Fitting a nanobody to a bacterial Nudix hydrolase

This site asks a binder to handle charge and grease together. The target, a bacterial Nudix hydrolase domain-containing protein, presents a cluster of acidic glutamates near histidines, lysines and hydrophobic side chains. Covering a charge strips away its water, so something must pay that cost while the oily surfaces still fit. All structures and outcomes here are a model's predictions, plausible but untested by experiment.

Target sequence: MSFHYVVRSVVLSENQLLAVRVVGDDKFFLPGGHIEFGEPAKHALRREFQEELGITADVGAFLGAVENEWMEKSERQCEVNLLFTASSPNLVASELVISKEPHLEFLWLPLTEQGLASLYPPSLRTWLVSLAGQKINLENTELVAFWGSDLVKGN

Starting nanobody: QVQLAETGGGLVQPGGARTLSCAASESDFSKLIMGWYRQAPGKPRELVAEIFPDGKTYYGDSLKGRFTISRDNAANTVNLQMNNLAPEDTALYYCNAVSVRIFGFRKYWGQGTQVTVSS

Here is the predicted structure of the unmutated complex.
Amino acid sequence: MSFHYVVRSVVLSENQLLAVRVVGDDKFFLPGGHIEFGEPAKHALRREFQEELGITADVGAFLGAVENEWMEKSERQCEVNLLFTASSPNLVASELVISKEPHLEFLWLPLTEQGLASLYPPSLRTWLVSLAGQKINLENTELVAFWGSDLVKGN
Amino acid sequence: QVQLAETGGGLVQPGGARTLSCAASESDFSKLIMGWYRQAPGKPRELVAEIFPDGKTYYGDSLKGRFTISRDNAANTVNLQMNNLAPEDTALYYCNAVSVRIFGFRKYWGQGTQVTVSS
């Protein structure tokens, strides 16, 4: 059994969401990755953008968290994903986002139910769609943080 | 959990060659995407080479032709052959593994092995 500590980004442009997949896979995820021991979450997200895209991202406000799980070799894996806004002048929906890592492919997904049908974990989808047409600026941090879970137990 | 151990670093003369090796503690090694990254002082960590389970290889933009990645799935090892080394290649070299999940992927890192090319 393993527990994972992960940071993910919400990057929006023209009502589209930046997403990533392993080349050849049909499932998309928010860009980001594991937070290393002793590493602040925002630093981890900046590091992942530098490694994966070769850019310096502006990491903004904390948006909330999502939990998910999977099975690997008959062992349960659980993770928590910390969600932050992120942006860069070079991340605009009208342009291709080219990965520096050959195993990754970045795409802009429409911020709609249909556009996010392949985005994981699924509990993000409705919340992300609700952001359509809004400017995400959480420098005013009085907003209620998102909480989602795909750990289906106890009901 | 994937554990990675690098060997083969050290001091090298300009124009020299060196082979780095990485041993992995993973029974599903043949399903991992394996790679090498490097980090020079004060610089971000950058991709050097990556090798997929099917044997396809990819190299960082400035490294084509000098470096060769290979894997031995029976031995759970990945190697990086580095030729014609220059002072600019001085860095801490990290072995990397990417495990693809049903709903994500995870990177694993070794502790790194130092390669120093004397000026």

Numbering runs sequentially along each chain, without an antibody scheme. Every change is in the binder, and each candidate is compared with the parent, the best design so far.

1. What follows from changing arginine 101 to serine and lysine 107 to arginine, both in the CDR3 loop? Arg101 lies against the target's Trp70 and pairs with Glu72; Lys107 forms salt bridges with the target's Glu48, Glu51, Glu52 and Glu101. Result: computed binding goes down. Ser101 keeps only Trp70, and Arg107 only Glu52 and Glu101. Lost charge pairing is a plausible cause, though either change could be responsible.

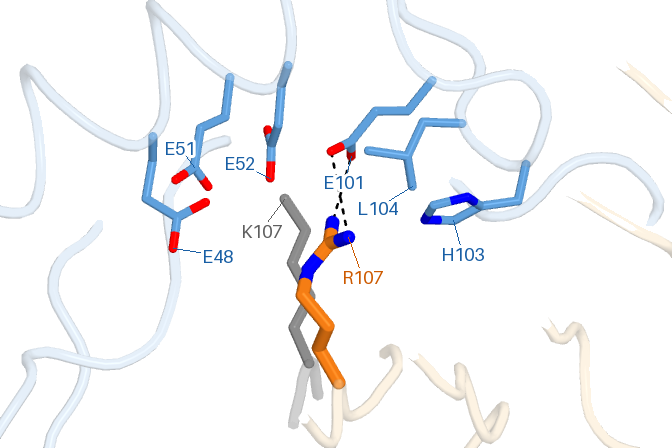
Lysine 107 to arginine near the target's Glu48, Glu51, Glu52 and Glu101, with the old side chain gray, the new one orange and the target blue. The close-ups each come from a single predicted structure, whose polar contacts are dashed; only those that persist from model to model count as bonds in the text.

2. What about glutamate 50 to leucine in CDR2, together with lysine 107 to arginine? Glu50 hydrogen-bonds to the side chain and backbone of the target's His103, while Lys107 meets the glutamate cluster. Result: the candidate is far less likely to bind, by the model, which finds no reliable placement for it. Leucine's side chain cannot make those hydrogen bonds, which may compound the change at 107.

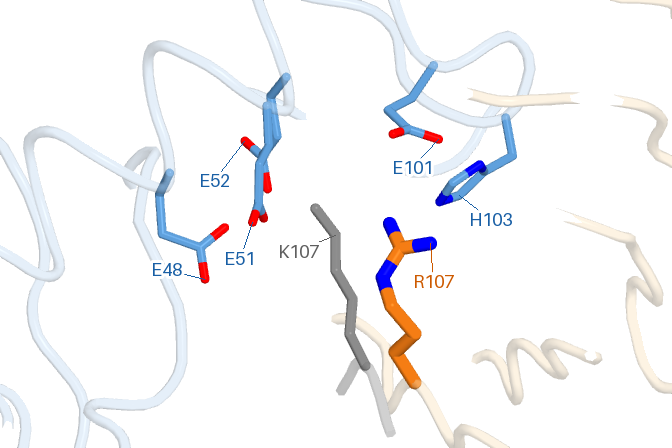
Lysine 107 to arginine beside the target's Glu48, Glu51, Glu52 and Glu101.

3. How does CDR3 respond to phenylalanine 103 to methionine and phenylalanine 105 to glycine? Phe103 rests on the target's Asn68, Trp70 and Tyr120, and Phe105 on its Val22 and Leu104. Result: computed binding holds roughly steady, and the parent stays. Both replacements only graze the target, and Lys107 loses the target's Glu48 and Glu52. The contacts do not explain why this costs so little.

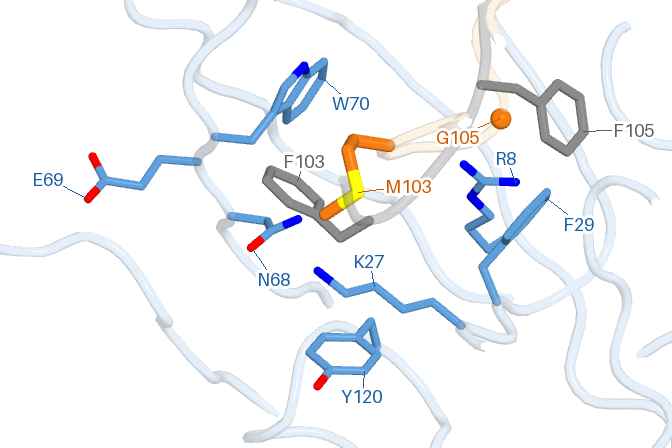
Phenylalanine 103 to methionine and phenylalanine 105 to glycine, with the target's Phe29, Asn68, Trp70 and Tyr120.

4. What comes of arginine 101 to tyrosine and phenylalanine 103 to valine? Both old residues touch the target's Trp70, with Arg101 also pairing with Glu72 and Phe103 reaching Asn68 and Tyr120. Result: computed binding goes up, and this becomes the parent. Tyr101 lies against the target's His4, Trp70 and Glu72, Val103 keeps Trp70 and Tyr120, and the backbone of binder Ile102 hydrogen-bonds to Glu72. Moving the ring along the loop may improve the fit, but the credit belongs to the pair.

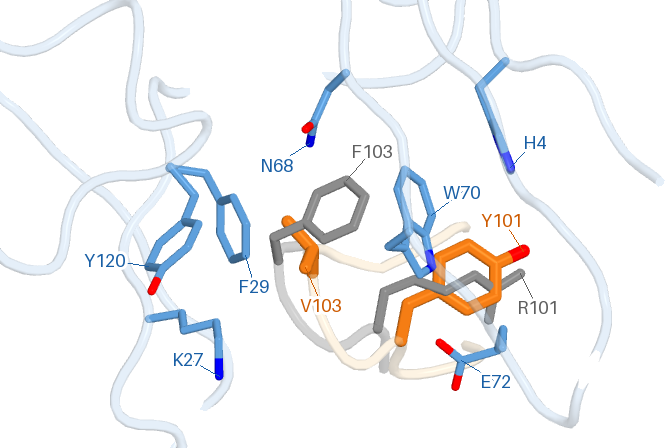
Arginine 101 to tyrosine and phenylalanine 103 to valine, with the target's His4, Trp70, Glu72 and Tyr120.

5. How do valine 100 to phenylalanine and valine 103 to threonine fare? In CDR3, Val100 touches the target's Val22, and Val103 its Trp70 and Tyr120. Result: the model rates this candidate less likely to bind. Phe100 adds the target's His103, and Thr103 hydrogen-bonds to Asn68 but leaves Trp70. Binder Tyr101 trades the target's His4 and Glu72 for Arg8 and Glu79, and binder Glu50 loses its bond to the His103 backbone. The rearrangement may cost more than the new contacts return.

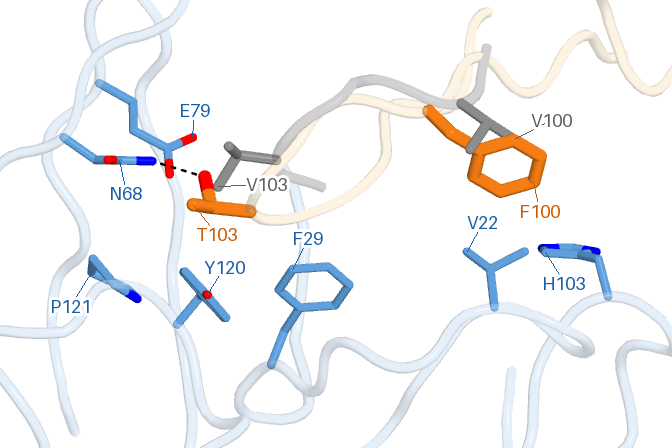
Valine 100 to phenylalanine and valine 103 to threonine, with the target's Val22, Asn68, His103 and Tyr120.

6. What does phenylalanine 105 to arginine do alone? The old ring sits against the target's hydrophobic Val22 and Leu104. Result: the candidate is more likely to bind, by the model, and becomes the parent. Arg105 keeps both contacts, adds salt bridges to the target's Glu48, Glu52 and Glu101, and hydrogen-bonds to His103. Its hydrocarbon stem probably stands in for the ring while its positive tip reaches the acids.

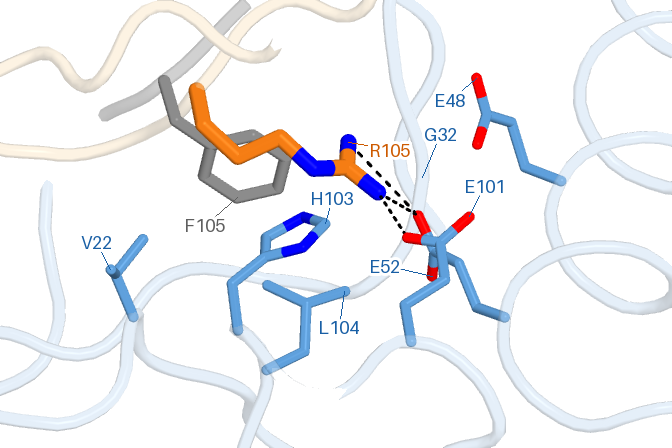
Phenylalanine 105 to arginine among the target's Val22, Glu48, Glu52, Glu101, His103 and Leu104.

7. What happens with valine 103 to phenylalanine and lysine 107 to arginine? Val103 now touches the target's Tyr120, and Lys107 pairs with its Glu48, Glu51 and Glu101. Result: computed binding goes down sharply. Phe103 spreads over the target's Lys27, Phe29, Trp70 and Tyr120, but Arg107 retains only Glu101, and binder Glu50 loses its hydrogen bonds to His103. The extra packing apparently cannot offset these polar losses.

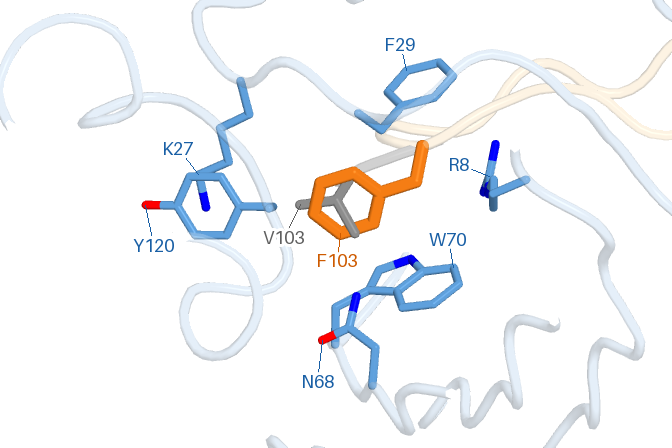
Valine 103 to phenylalanine beside the target's Lys27, Phe29, Trp70 and Tyr120.

8. Where do valine 100 to serine and arginine 106 to phenylalanine lead? These CDR3 residues contact the target's Val22 and His34, respectively. Result: the candidate is much less likely to bind, by the model. Ser100 finds no lasting partner, Phe106 settles against the target's His4, Val6, His34 and Trp70, and the binder shifts. Its Tyr101 leaves Trp70 and its Val103 leaves Tyr120, suggesting that the loop is pulled out of its seat.

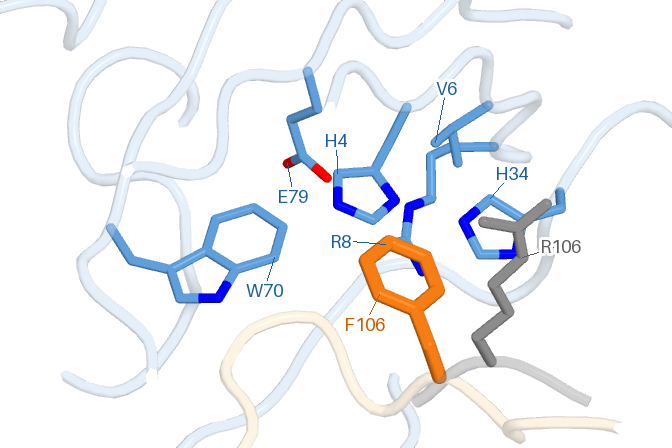
Arginine 106 to phenylalanine near the target's His4, Val6, His34 and Trp70.

9. What is the effect of tyrosine 101 to arginine with arginine 105 to histidine? Tyr101 rests on the target's His34 and Trp70; Arg105 spans its Val22, Leu104, His103 and the glutamate cluster. Result: computed binding goes down steeply. Arg101 regains the salt bridge to the target's Glu72. His105, shorter and mostly neutral, keeps hydrophobic contacts but none of the polar links. Losing those links and the ring at 101 together may be too much.

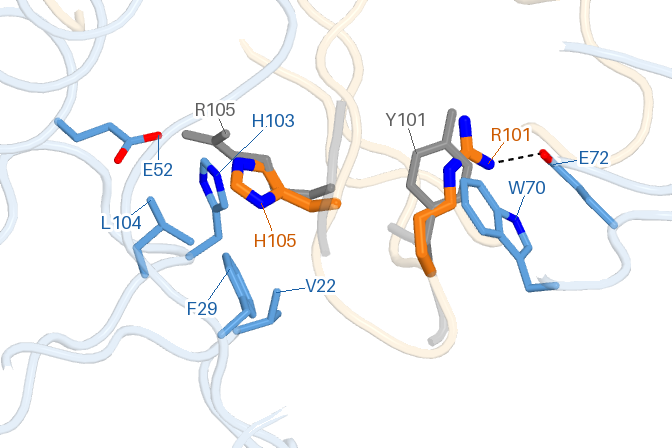
Tyrosine 101 to arginine and arginine 105 to histidine, with the target's Val22, Trp70, Glu72 and Leu104.

10. And tyrosine 101 to phenylalanine with arginine 105 to proline? Again, Tyr101 starts on the target's His34 and Trp70, and Arg105 between its hydrophobic patch and glutamates. Result: computed binding is about level, so the parent stays. Phe101 lies against the target's Trp70 and Glu72, and Pro105 against Val22 and Phe29. The salt bridges from 105 are therefore dispensable in this setting, perhaps because 101 stays aromatic or proline stiffens the loop.

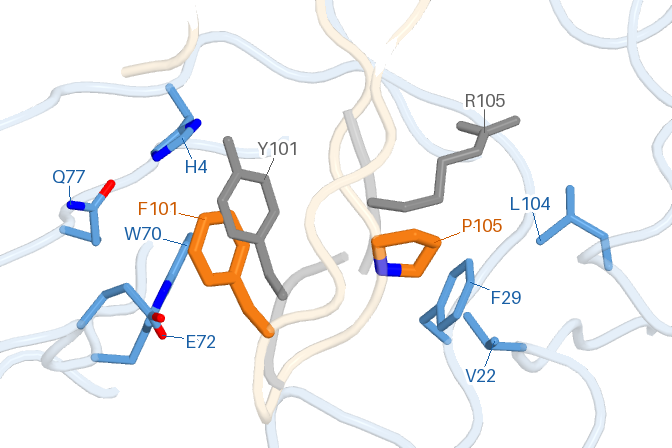
Tyrosine 101 to phenylalanine and arginine 105 to proline, with the target's Val22, Phe29, Trp70 and Glu72.

11. How about serine 99 to valine and valine 100 to isoleucine, in CDR3? Ser99 just brushes the target's Glu72, and Val100 touches its Val22. Result: computed binding goes up, giving a new parent. Val99 has no stable target contact, and Ile100 stays on Val22. In the framework, binder Tyr37 gains a hydrogen bond to the target's Glu101, and binder Arg45 pairs with Glu36 while nearing the like-charged Arg47. Local contacts hardly explain the gain; these branched side chains may steady the loop.

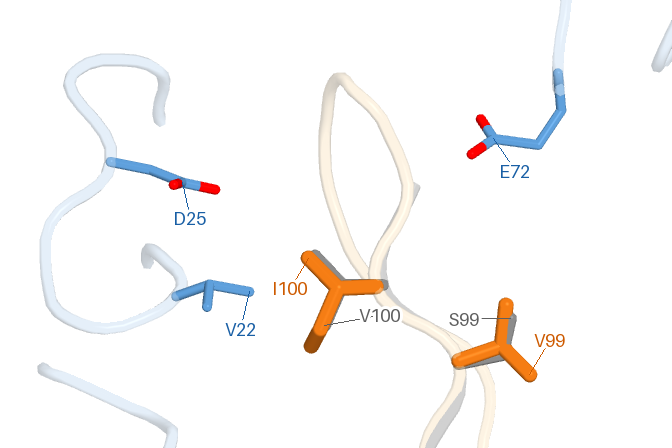
Serine 99 to valine and valine 100 to isoleucine, with the target's Val22, Asp25 and Glu72.

12. What do phenylalanine 52 to lysine and isoleucine 100 to arginine bring? Phe52, in CDR2, covers the target's Pro102 and His103, and Ile100 meets its Val22. Result: the candidate is about as likely to bind, by the model, and the parent stands. Lys52 only skims Pro102, while Arg100 keeps Val22 and pairs with the target's Asp25. A loss and a gain may cancel.

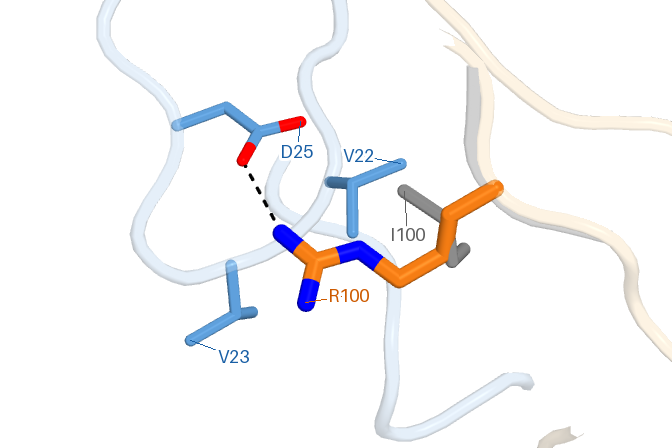
Isoleucine 100 to arginine beside the target's Val22 and Asp25.

13. What follows aspartate 28 to tyrosine in CDR1 and tyrosine 58 to lysine in CDR2? Asp28 forms a salt bridge with the target's Lys73, and Tyr58 lies on its Pro102. Result: computed binding goes down a long way. Tyr28 scarcely reaches Lys73, while Lys58 still touches Pro102. The lost charge pair could be responsible, as could the loss of a ring against proline.

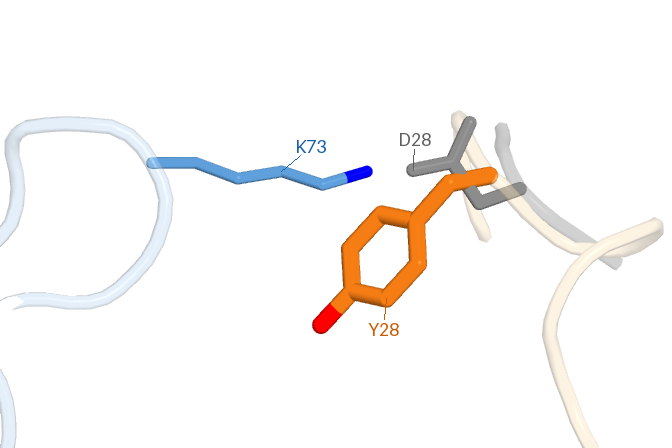
Aspartate 28 to tyrosine next to the target's Lys73.

14. How does the binder take arginine 106 to isoleucine with lysine 107 to glutamate? Arg106 contacts the target's His34, and Lys107 pairs with its Glu48, Glu51 and Glu101. Result: binding becomes far less likely by the model, and no trustworthy arrangement emerges. Repulsion between the new Glu107 and the target's acids is the natural suspect, although Ile106 may contribute.

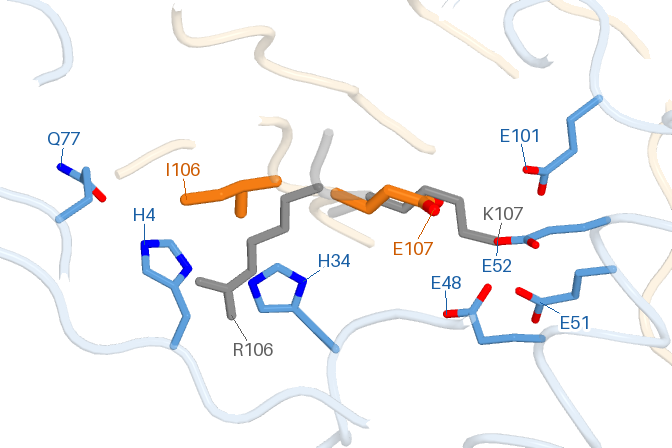
Arginine 106 to isoleucine and lysine 107 to glutamate, overlaid on the parent's pose near the target's His34, Glu48, Glu51 and Glu101.

15. What of isoleucine 100 to leucine and isoleucine 102 to leucine? These CDR3 residues touch the target's Val22 and Trp70, respectively. Result: computed binding is essentially unchanged, and the parent is kept. Leu100 holds Val22, while Leu102 leaves Trp70 and lightly brushes the target's Asp25 and Lys27. The precise branching here seems to matter little.

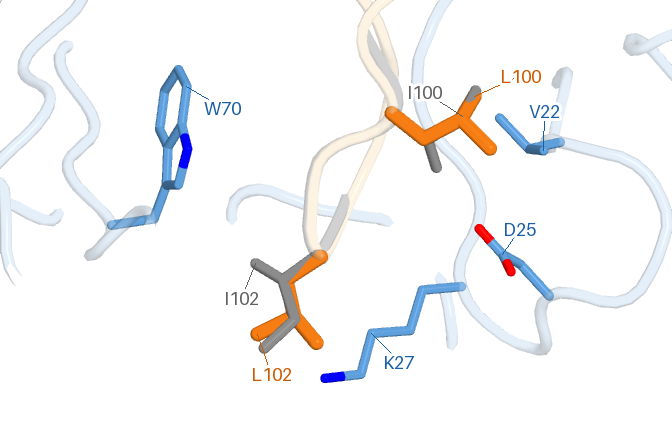
Isoleucine 100 to leucine and isoleucine 102 to leucine, with the target's Val22, Asp25, Lys27 and Trp70.

16. What happens with glutamate 26 to tryptophan and valine 103 to tyrosine? Glu26, in CDR1, has no consistent partner, and Val103 sits against the target's Lys27, Phe29 and Tyr120. Result: computed binding goes down. Trp26 makes only glancing contact, and Tyr103 lies over the target's Asn68, Trp70, Tyr120 and Pro121. Binder Tyr101 bonds to the target's Arg8 and Glu79, as in candidate 5, while binder Tyr37 and Arg45 lose their bonds to Glu101 and Glu36. A rearranged loop may be unsettling the framework.

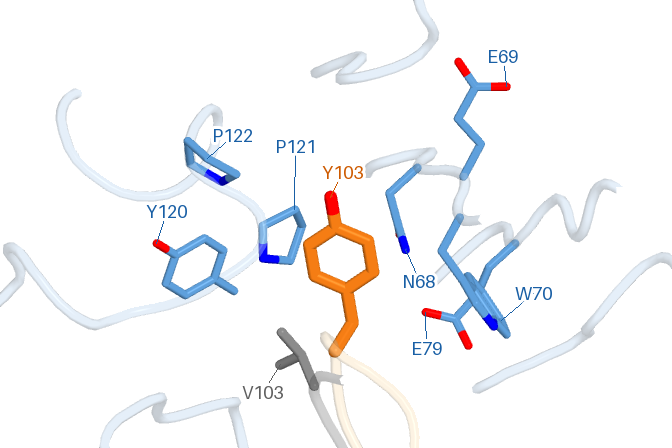
Valine 103 to tyrosine among the target's Asn68, Trp70, Tyr120 and Pro121.

The best design is candidate 11, which carries Val99, Ile100, Tyr101, Val103 and Arg105, all in CDR3. The model is confident in its interface and rates it far more likely to bind than the starting nanobody.

Final sequence: QVQLAETGGGLVQPGGARTLSCAASESDFSKLIMGWYRQAPGKPRELVAEIFPDGKTYYGDSLKGRFTISRDNAANTVNLQMNNLAPEDTALYYCNAVVIYIVGRRKYWGQGTQVTVSS

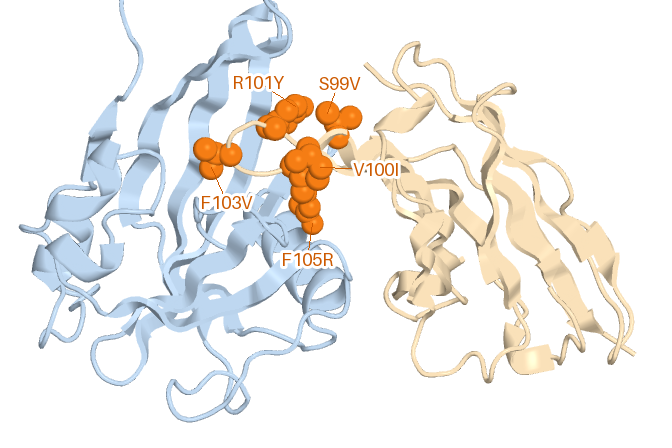
The final complex, with the target pale blue, the binder pale orange and side chains that differ from the start as orange spheres.

The predictions favor positive charge facing the target's Glu48, Glu51, Glu52 and Glu101. Lysine suits binder position 107, and arginine at 105, the only gain isolated to one change, serves both the acids and the hydrophobic Val22 and Leu104. They also favor a ring at binder 101 against the target's Trp70, a compact valine at 103 by Tyr120, and valine at 99 beside an isoleucine or leucine at 100 that covers Val22.

Around that core, the favored design keeps binder Glu50 on the target's His103, Asp28 on Lys73, Tyr58 on Pro102 and Arg106 on His34, with framework Tyr37 and Arg45 adding polar links. With the caution that each was tried alongside another change, the predictions argue against replacing Lys107, even with arginine, against hydrophobic residues at 50 or 106, against serine or phenylalanine at 100, and against a second ring at 103 once 101 is aromatic.